Scientist: A serine stands out at this site, flanked by an aspartate and a phenylalanine at the start of a helix. The target is an acyl carrier protein from Actinomycetes, and the design is a 94-residue minibinder.

Target: MRAIDYPRVLEEVEACWRDVAPTSAMTLAPHDNLFEGGADSFTFIRLVRSVEAACEVTLPLLEVFEDPQLATIARCVIEARRR

Starting binder: SSEELEEELEELLRLFVRLMKHMSPEDRELMIDLMKELVAGDPELEEVLHEALKEVKSTSSTEDFSEEVLEEARKAMEDILKKFFELKKKKRAQ

The two are predicted to dock like this:
Amino acid sequence: MRAIDYPRVLEEVEACWRDVAPTSAMTLAPHDNLFEGGADSFTFIRLVRSVEAACEVTLPLLEVFEDPQLATIARCVIEARRR
Amino acid sequence: SSEELEEELEELLRLFVRLMKHMSPEDRELMIDLMKELVAGDPELEEVLHEALKEVKSTSSTEDFSEEVLEEARKAMEDILKKFFELKKKKRAQ
Repeated sequence: MRAIDYPRVLEEVEACWRDVAPTSAMTLAPHDNLFEGGADSFTFIRLVRSVEAACEVTLPLLEVFEDPQLATIARCVIEARRR
Repeated sequence: SSEELEEELEELLRLFVRLMKHMSPEDRELMIDLMKELVAGDPELEEVLHEALKEVKSTSSTEDFSEEVLEEARKAMEDILKKFFELKKKKRAQ
């Protein structure tokens, strides 16, 4: 995937995070672990579903859970769009 | 062993469904959709989830659960989901 697609997708993922994150959650850098940054399992699932809807893709939930970062979700969106 | 992991996953699914009765309709819908996706392709887990969902549908009246009970159910559900994902990862690695 080309590098210019990643920043735009990451911005969409970050917007979804702002929509679903509890008010007590930390602002996350792209490689921060979501659960260490204040997400619980419900927040994680809501984030993934929000990104799937916004980006019109199906995300690999187990792969995202193994490395739960905004950057990982963005990469998975790009890979899903190539299918 | 693979048989032991499968039995643990089935047990977690049954606990998961029991906890859904203590959740809001909106959260319940979200979790059901999630679990259907997670068990897809595993006929044994699909059967367990299918049977359990029949019971939720027939008894899914949510009324005055206290905030304390709802919070306990949410925390237990988080623990179950984490264990389920970990076991799925182990099973896939075998």

Colleague: Every structure and binding outcome here comes from computed models of the complex, and none is measured. Each mutant is built on and compared with the incumbent, the best design so far.

Scientist: The starting design has no reliable docking position, so its contacts are unknown. Is the mutant with aspartate 33 to serine, in binder helix 2, a stronger binder?

Colleague: No, it is predicted to bind about as well. The backbone of Ser33 hydrogen-bonds to target Arg49, without evident benefit, and the starting design remains the incumbent.

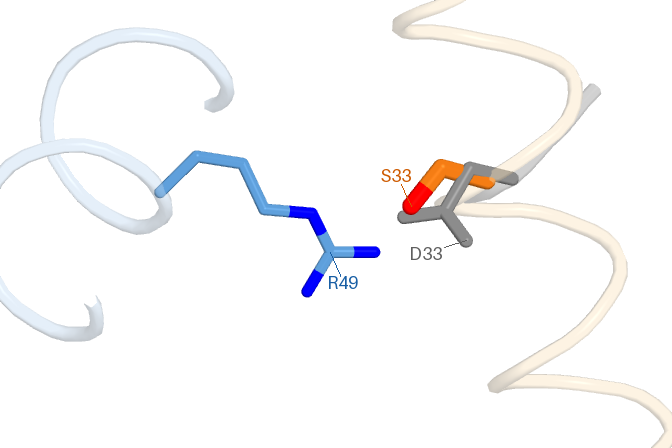
Aspartate 33 to serine beside target Arg49, with the old side chain gray, the new one orange and target residues blue. Throughout, dashed lines are the polar contacts of just the one model drawn; the discussion ignores those that don't recur across predictions.

Scientist: Rate leucine 30 to tryptophan, in the same helix and also without known contacts.

Colleague: Most likely harmful to binding, so Leu30 stays. The mutant still finds no dependable placement, leaving no contacts to explain the decline.

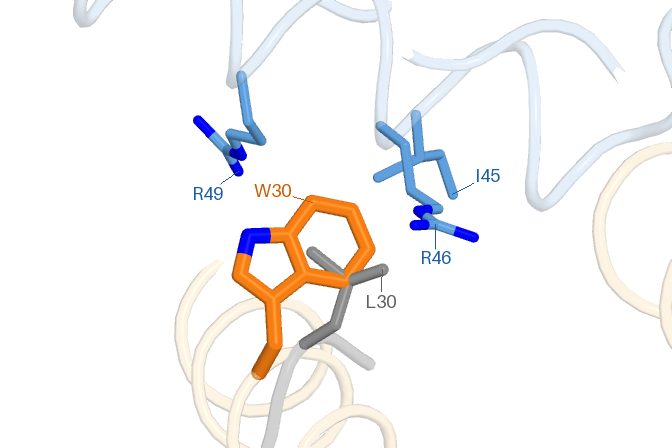
Leucine 30 to tryptophan, with target Ile45, Arg46 and Arg49.

Scientist: In binder helix 4, Glu78 has no established partner either. Does glutamate 78 to aspartate cost us anything?

Colleague: No, predicted binding improves greatly, and this becomes the incumbent. Asp78 hydrogen-bonds to the side chain and backbone of target Ser41. Aspartate is one carbon shorter, which probably puts its carboxylate where the start of the target helix offers hydrogen-bond donors.

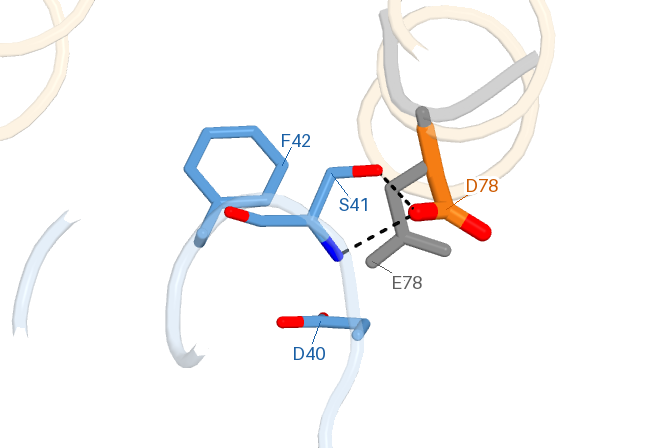
Glutamate 78 to aspartate, with target Asp40, Ser41 and Phe42.

Scientist: Binder Met31, in helix 2, rests against target Phe42 and Ile45. I'm tempted to drop methionine 31 to isoleucine. Would I miss a better binder?

Colleague: No, drop it; modelled binding declines. Ile31 keeps Phe42, but both it and binder Phe85 lose Ile45. A shorter, branched side chain may lack the reach to span this patch.

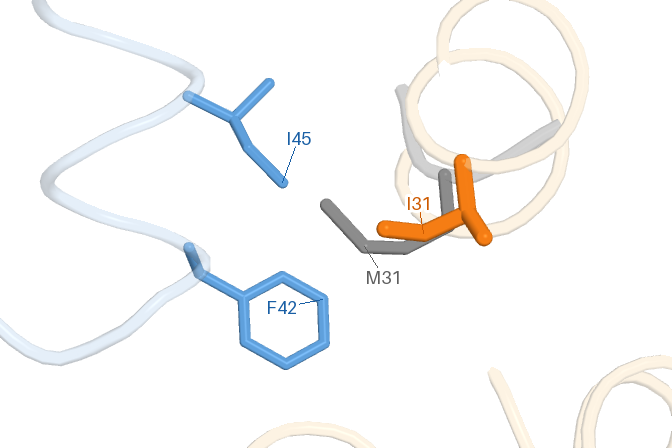
Methionine 31 to isoleucine, with target Phe42 and Ile45.

Scientist: A turn along, binder Leu34 also touches target Ile45. True or false: leucine 34 to alanine would favor binding.

Colleague: True in the predictions, and Ala34 joins the incumbent. It still touches Ile45, while binder Leu30 gains target Arg49 and binder Glu37 hydrogen-bonds to the backbone of target Leu61. Less bulk probably lets helix 2 settle better, although binder Phe85 loses Ile45 and binder Asp78 nears the like charge of target Asp40.

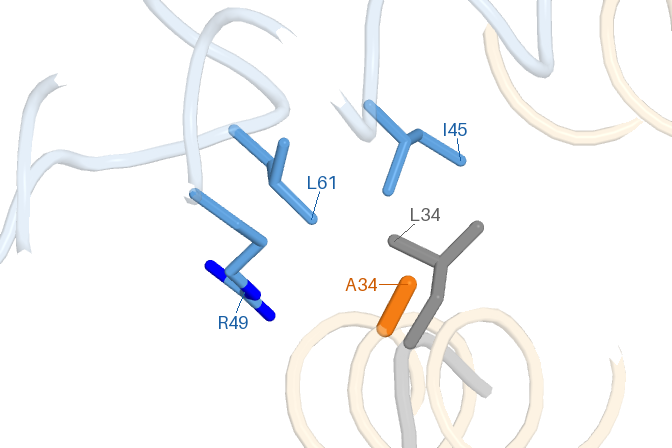
Leucine 34 to alanine, with target Ile45, Arg49 and Leu61.

Scientist: Binder Glu86, in helix 4, lies against target Phe65. Classify glutamate 86 to tryptophan as affinity-enhancing, affinity-reducing or neutral.

Colleague: Neutral, as computed, so it is not kept. Trp86 only grazes Phe65, which suggests the ring is poorly placed for aromatic packing.

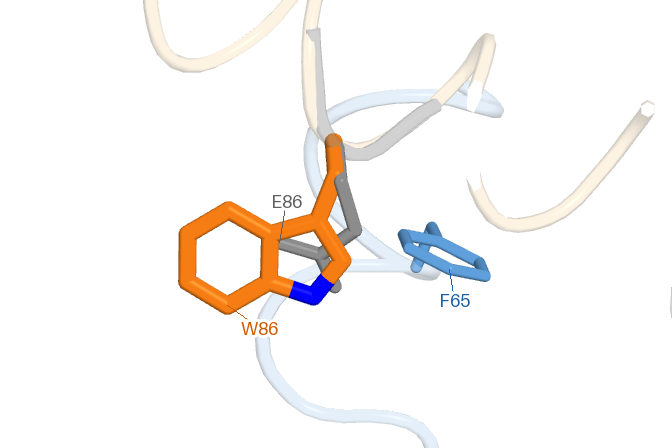
Glutamate 86 to tryptophan, with target Phe65.

Scientist: Take aspartate 27 to tyrosine, lysine 75 to alanine and glutamate 86 to arginine together. In helix 2, Asp27 forms a salt bridge with target Arg46; in helix 4, Lys75 has no lasting contact and Glu86 meets target Phe65. Is this mutant stronger?

Colleague: No, it is predicted to be weaker. Tyr27 lies against target Phe42 and Arg46, trading the salt bridge for a hydrogen bond. Ala75 has no partner, and Arg86 scarcely reaches Phe65. The lost charge pair or the looser packing could be responsible, but neither is isolated.

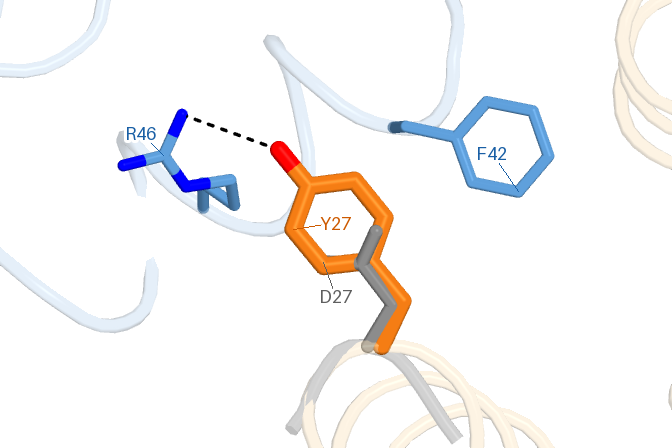
Aspartate 27 to tyrosine, with target Phe42 and Arg46.

Scientist: Binder Lys89, late in helix 4, leans on target Glu66. How do you rate lysine 89 to arginine?

Colleague: Neutral for predicted binding, so the incumbent stands. Arg89 offers the same charge to the same neighbor, which is presumably why little changes.

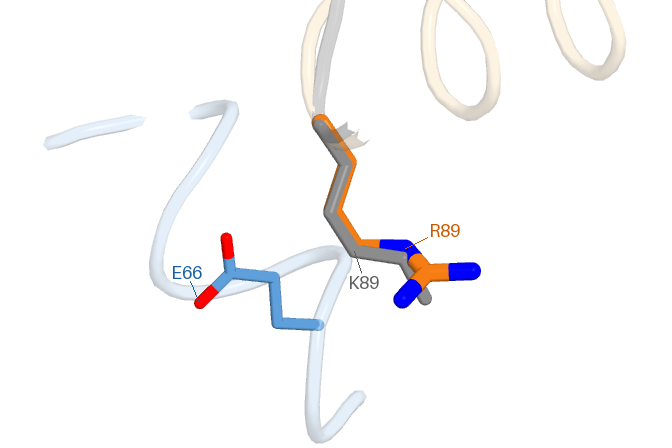
Lysine 89 to arginine, with target Glu66.

Scientist: Consider alanine 34 to leucine, glutamate 37 to arginine and phenylalanine 85 to leucine. Ala34 touches target Ile45. Glu37, also in helix 2, pairs with target Arg49 and holds Leu61 but sits near the target's acidic Glu52. Phe85, in helix 4, nestles among target Phe44, Leu61, Leu62 and Phe65. Do these changes cost us binding?

Colleague: Yes, the expected loss is large. Leu34 retains Ile45. Arg37 still touches Leu61 but moves its salt bridge to Glu52 and its hydrogen bond to the backbone of target Leu59. Leu85 keeps only Phe65, which binder Glu86 loses, though binder Leu38 gains Leu61. Restoring Leu34 undoes an earlier gain, and the other changes probably add damage in unknown shares.

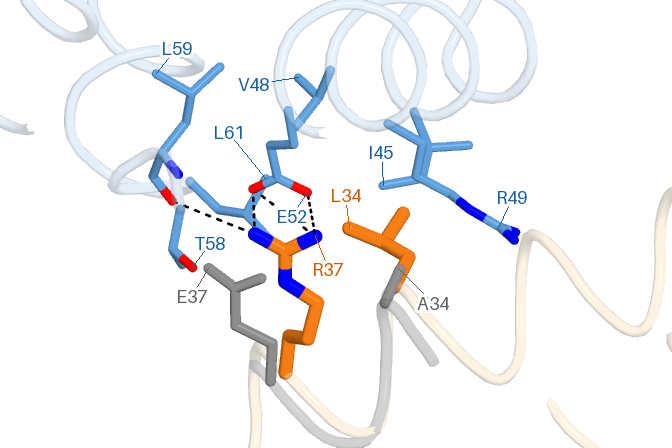
Glutamate 37 to arginine and alanine 34 to leucine, with target residues including Ile45, Arg49, Glu52, Leu59 and Leu61.

Scientist: Another mutant combines alanine 34 to leucine, methionine 77 to glutamine and lysine 82 to serine. Ala34 meets target Ile45, while Met77 and Lys82, in helix 4, meet target Phe42 and Phe35 respectively. Would skipping it mean missing a better binder?

Colleague: No, skip it; predicted binding falls sharply. Leu34 and Gln77 keep those partners, but Ser82 leaves Phe35 and just brushes target Phe65. Binder Leu30 and Asp33 lose target Arg49, and binder Glu37 loses its hydrogen bond to target Leu61. That fits leucine displacing helix 2, though the other changes may contribute.

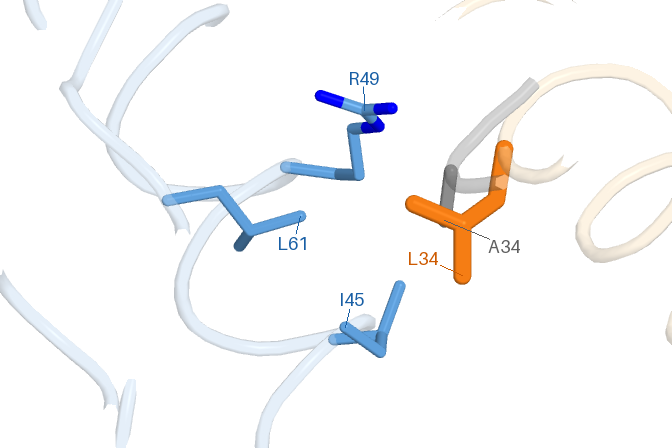
Alanine 34 to leucine, with target Ile45, Arg49 and Leu61.

Scientist: Now aspartate 27 to tyrosine, methionine 35 to leucine and lysine 89 to leucine. Asp27 pairs with target Arg46, Met35 in helix 2 has no regular partner, and Lys89 touches target Glu66. True or false: together they would favor binding.

Colleague: True, according to the models, and all three enter the incumbent. Leu89 reaches target Leu62 and Phe65 as well as Glu66, while binder Arg92 loses Leu62. Tyr27 only skims Arg46, and Leu35 makes no lasting contact. Leucine covering a hydrophobic patch is a plausible reason, but no change can be credited individually.

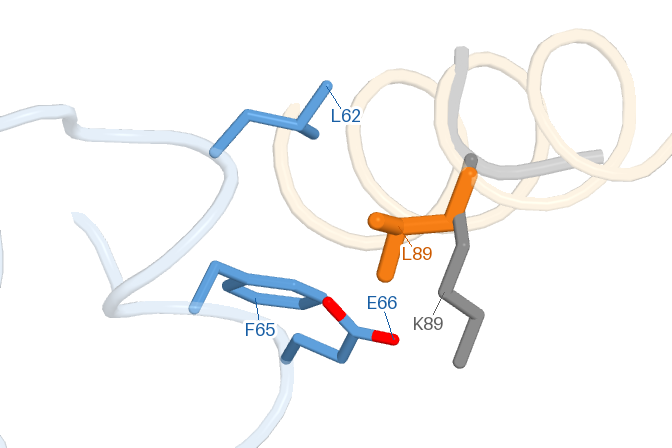
Lysine 89 to leucine, with target Leu62, Phe65 and Glu66.

Scientist: Binder Glu3, in helix 1, has no stable contact with the target. How would you classify glutamate 3 to alanine?

Colleague: Neutral for computed affinity, and not carried forward. Ala3 is probably too far from the interface to matter.

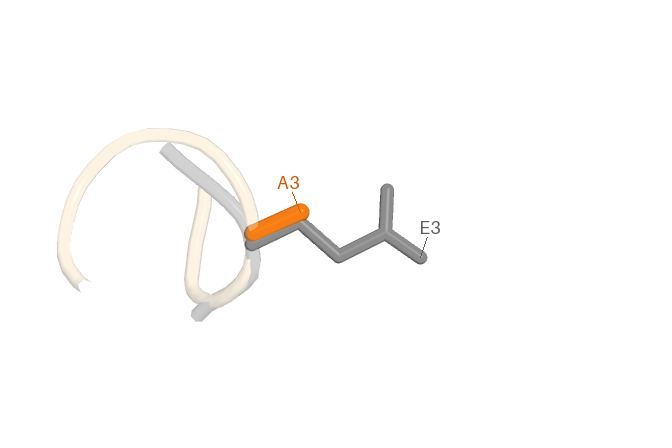
Glutamate 3 to alanine, with no target residue near enough to draw.

Scientist: Back to binder Met77, against target Phe42. Does methionine 77 to glutamine alone make a stronger binder?

Colleague: No, it is expected to bind about as well, so Met77 stays. Gln77 still rests on Phe42, suggesting that an uncharged side chain of similar length can serve.

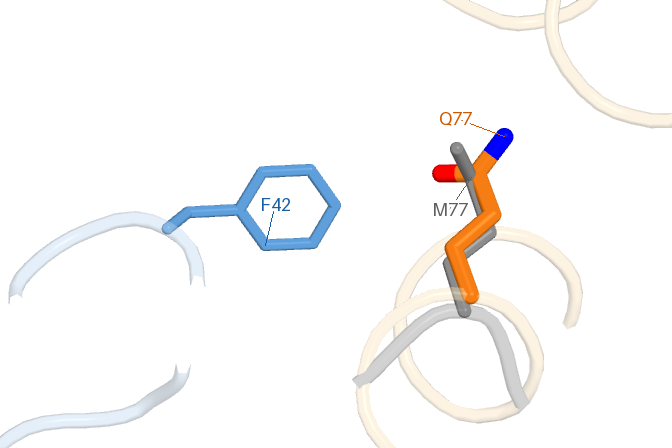
Methionine 77 to glutamine, with target Phe42.

Scientist: Binder Phe85 now contacts target Phe44, Ile45, Leu61, Leu62 and Phe65. Rate phenylalanine 85 to methionine.

Colleague: Most likely neutral, leaving the incumbent unchanged. Met85 holds only Leu62 and Phe65. Binder Leu38 gains Leu62, however, and binder Leu30 picks up target Phe42 as binder Met23 loses it. Such repacking may compensate for the missing ring.

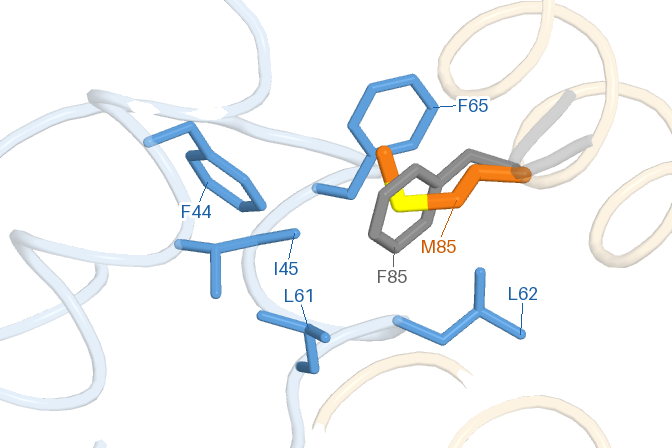
Phenylalanine 85 to methionine, with target Phe44, Ile45, Leu61, Leu62 and Phe65.

Scientist: Is there a cost to combining glutamate 10 to isoleucine, leucine 19 to lysine and lysine 82 to glutamine? The first two, in helix 1, have no consistent target contact, and Lys82 lies on target Phe35.

Colleague: Yes, predicted binding weakens. Ile10 and Lys19 stay off the interface, and Gln82 exchanges Phe35 for a faint touch on target Phe65. Binder Leu30 loses target Ile45, and binder Asp33 its salt bridge to target Arg49. New packing by binder Leu38 and Met77, and less charge crowding at binder Asp78, apparently fail to compensate. Losing Phe35 may matter, but so might disturbing helix 1.

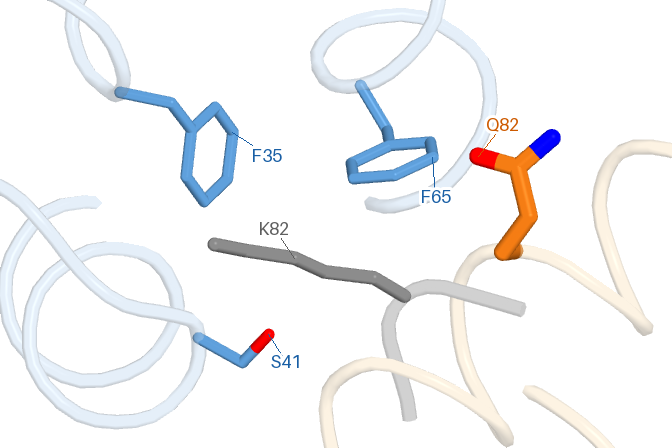
Lysine 82 to glutamine, with target Phe35, Ser41 and Phe65.

Scientist: Binder Asp78 hydrogen-bonds to target Ser41 while pressing against the like-charged target Asp40. If I drop aspartate 78 to glutamate, do I miss a better binder?

Colleague: No, drop it; modelled binding is far worse. Glu78 remains against Asp40 but loses the Ser41 hydrogen bonds, and binder Met23 and Arg74 lose target Phe42. The extra carbon seems to spoil the geometry while leaving the repulsion.

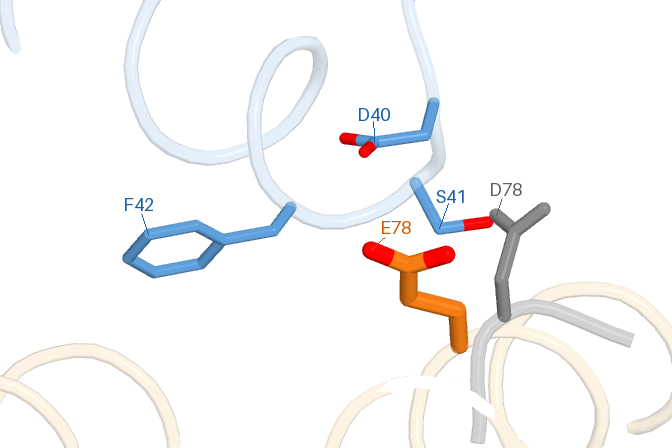
Aspartate 78 to glutamate, with target Asp40, Ser41 and Phe42.

Scientist: True or false: methionine 77 to arginine, at that contact with target Phe42, would favor binding.

Colleague: False; it is predicted to disfavor binding strongly. The mutant has no trustworthy docking position, so contacts cannot say why. Since glutamine is tolerated, arginine's charge or length is a likelier cause than polarity alone.

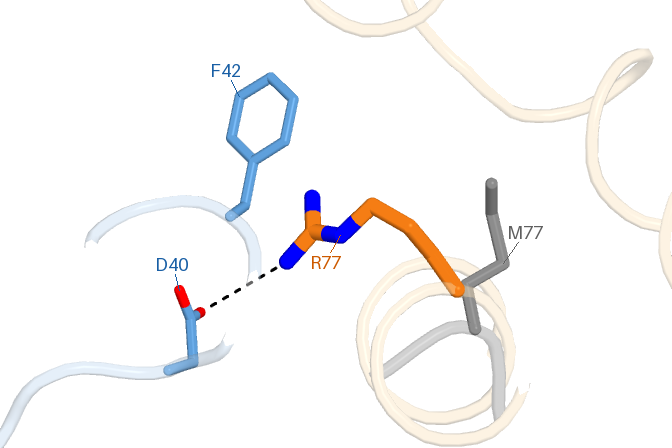
Methionine 77 to arginine, with target Asp40 and Phe42.

Scientist: Binder Glu26, in helix 2, has no persistent target partner. Classify glutamate 26 to aspartate.

Colleague: Neutral in the predictions, so Glu26 stays. Asp26 has no partner either, and a new hydrogen bond from binder Tyr27 to target Arg46 appears to add little.

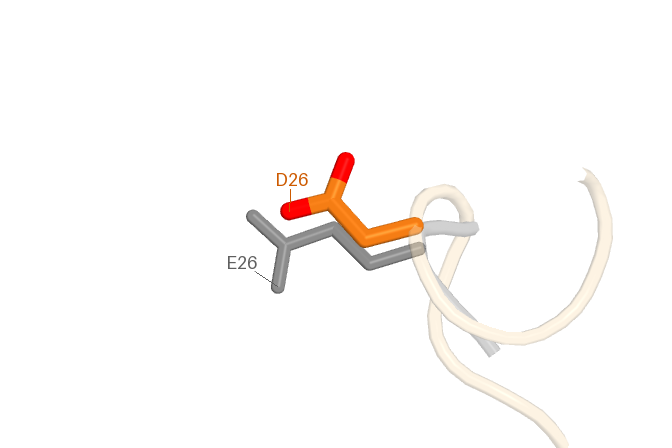
Glutamate 26 to aspartate, with no target residue near enough to draw.

Scientist: Which design is best overall?

Colleague: The incumbent, which differs from the start in carrying Tyr27, Ala34, Leu35, Asp78 and Leu89. Its interface is confidently modelled, and its predicted binding is far better than the starting design's.

Final binder: SSEELEEELEELLRLFVRLMKHMSPEYRELMIDALKELVAGDPELEEVLHEALKEVKSTSSTEDFSEEVLEEARKAMDDILKKFFELKLKKRAQ

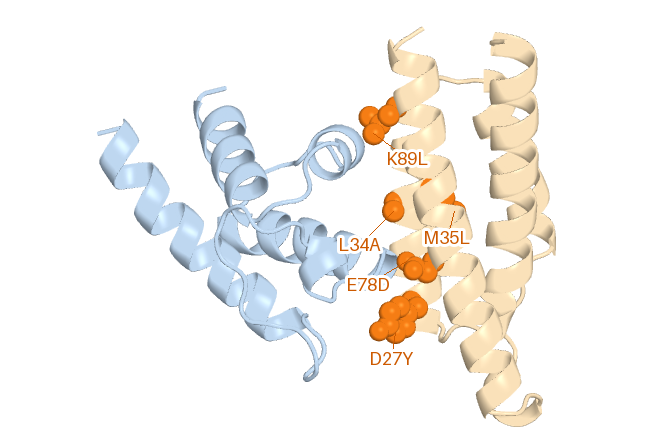
The whole final complex, with the target pale blue, the binder pale orange and side chains that differ from the start as orange spheres.

Scientist: So what does this target want from a binder?

Colleague: Most clearly, the predictions favor aspartate at binder position 78, hydrogen-bonded to target Ser41. In helix 2 they favor a small residue at 34 against target Ile45, and a flexible methionine at 31 spanning target Phe42 and Ile45. Binder Asp33 and Glu37 supply acidic partners for target Arg49, though their separate worth is unsettled.

In helix 4, they favor uncharged methionine or glutamine at 77 against target Phe42, and phenylalanine or methionine at 85 on the hydrophobic patch around target Leu62 and Phe65. Binder Leu89 on that patch and binder Lys82 on target Phe35 look useful, but that evidence comes only from combined changes. The predictions argue against glutamate at binder position 78, arginine at 77, leucine at 34 and isoleucine at 31.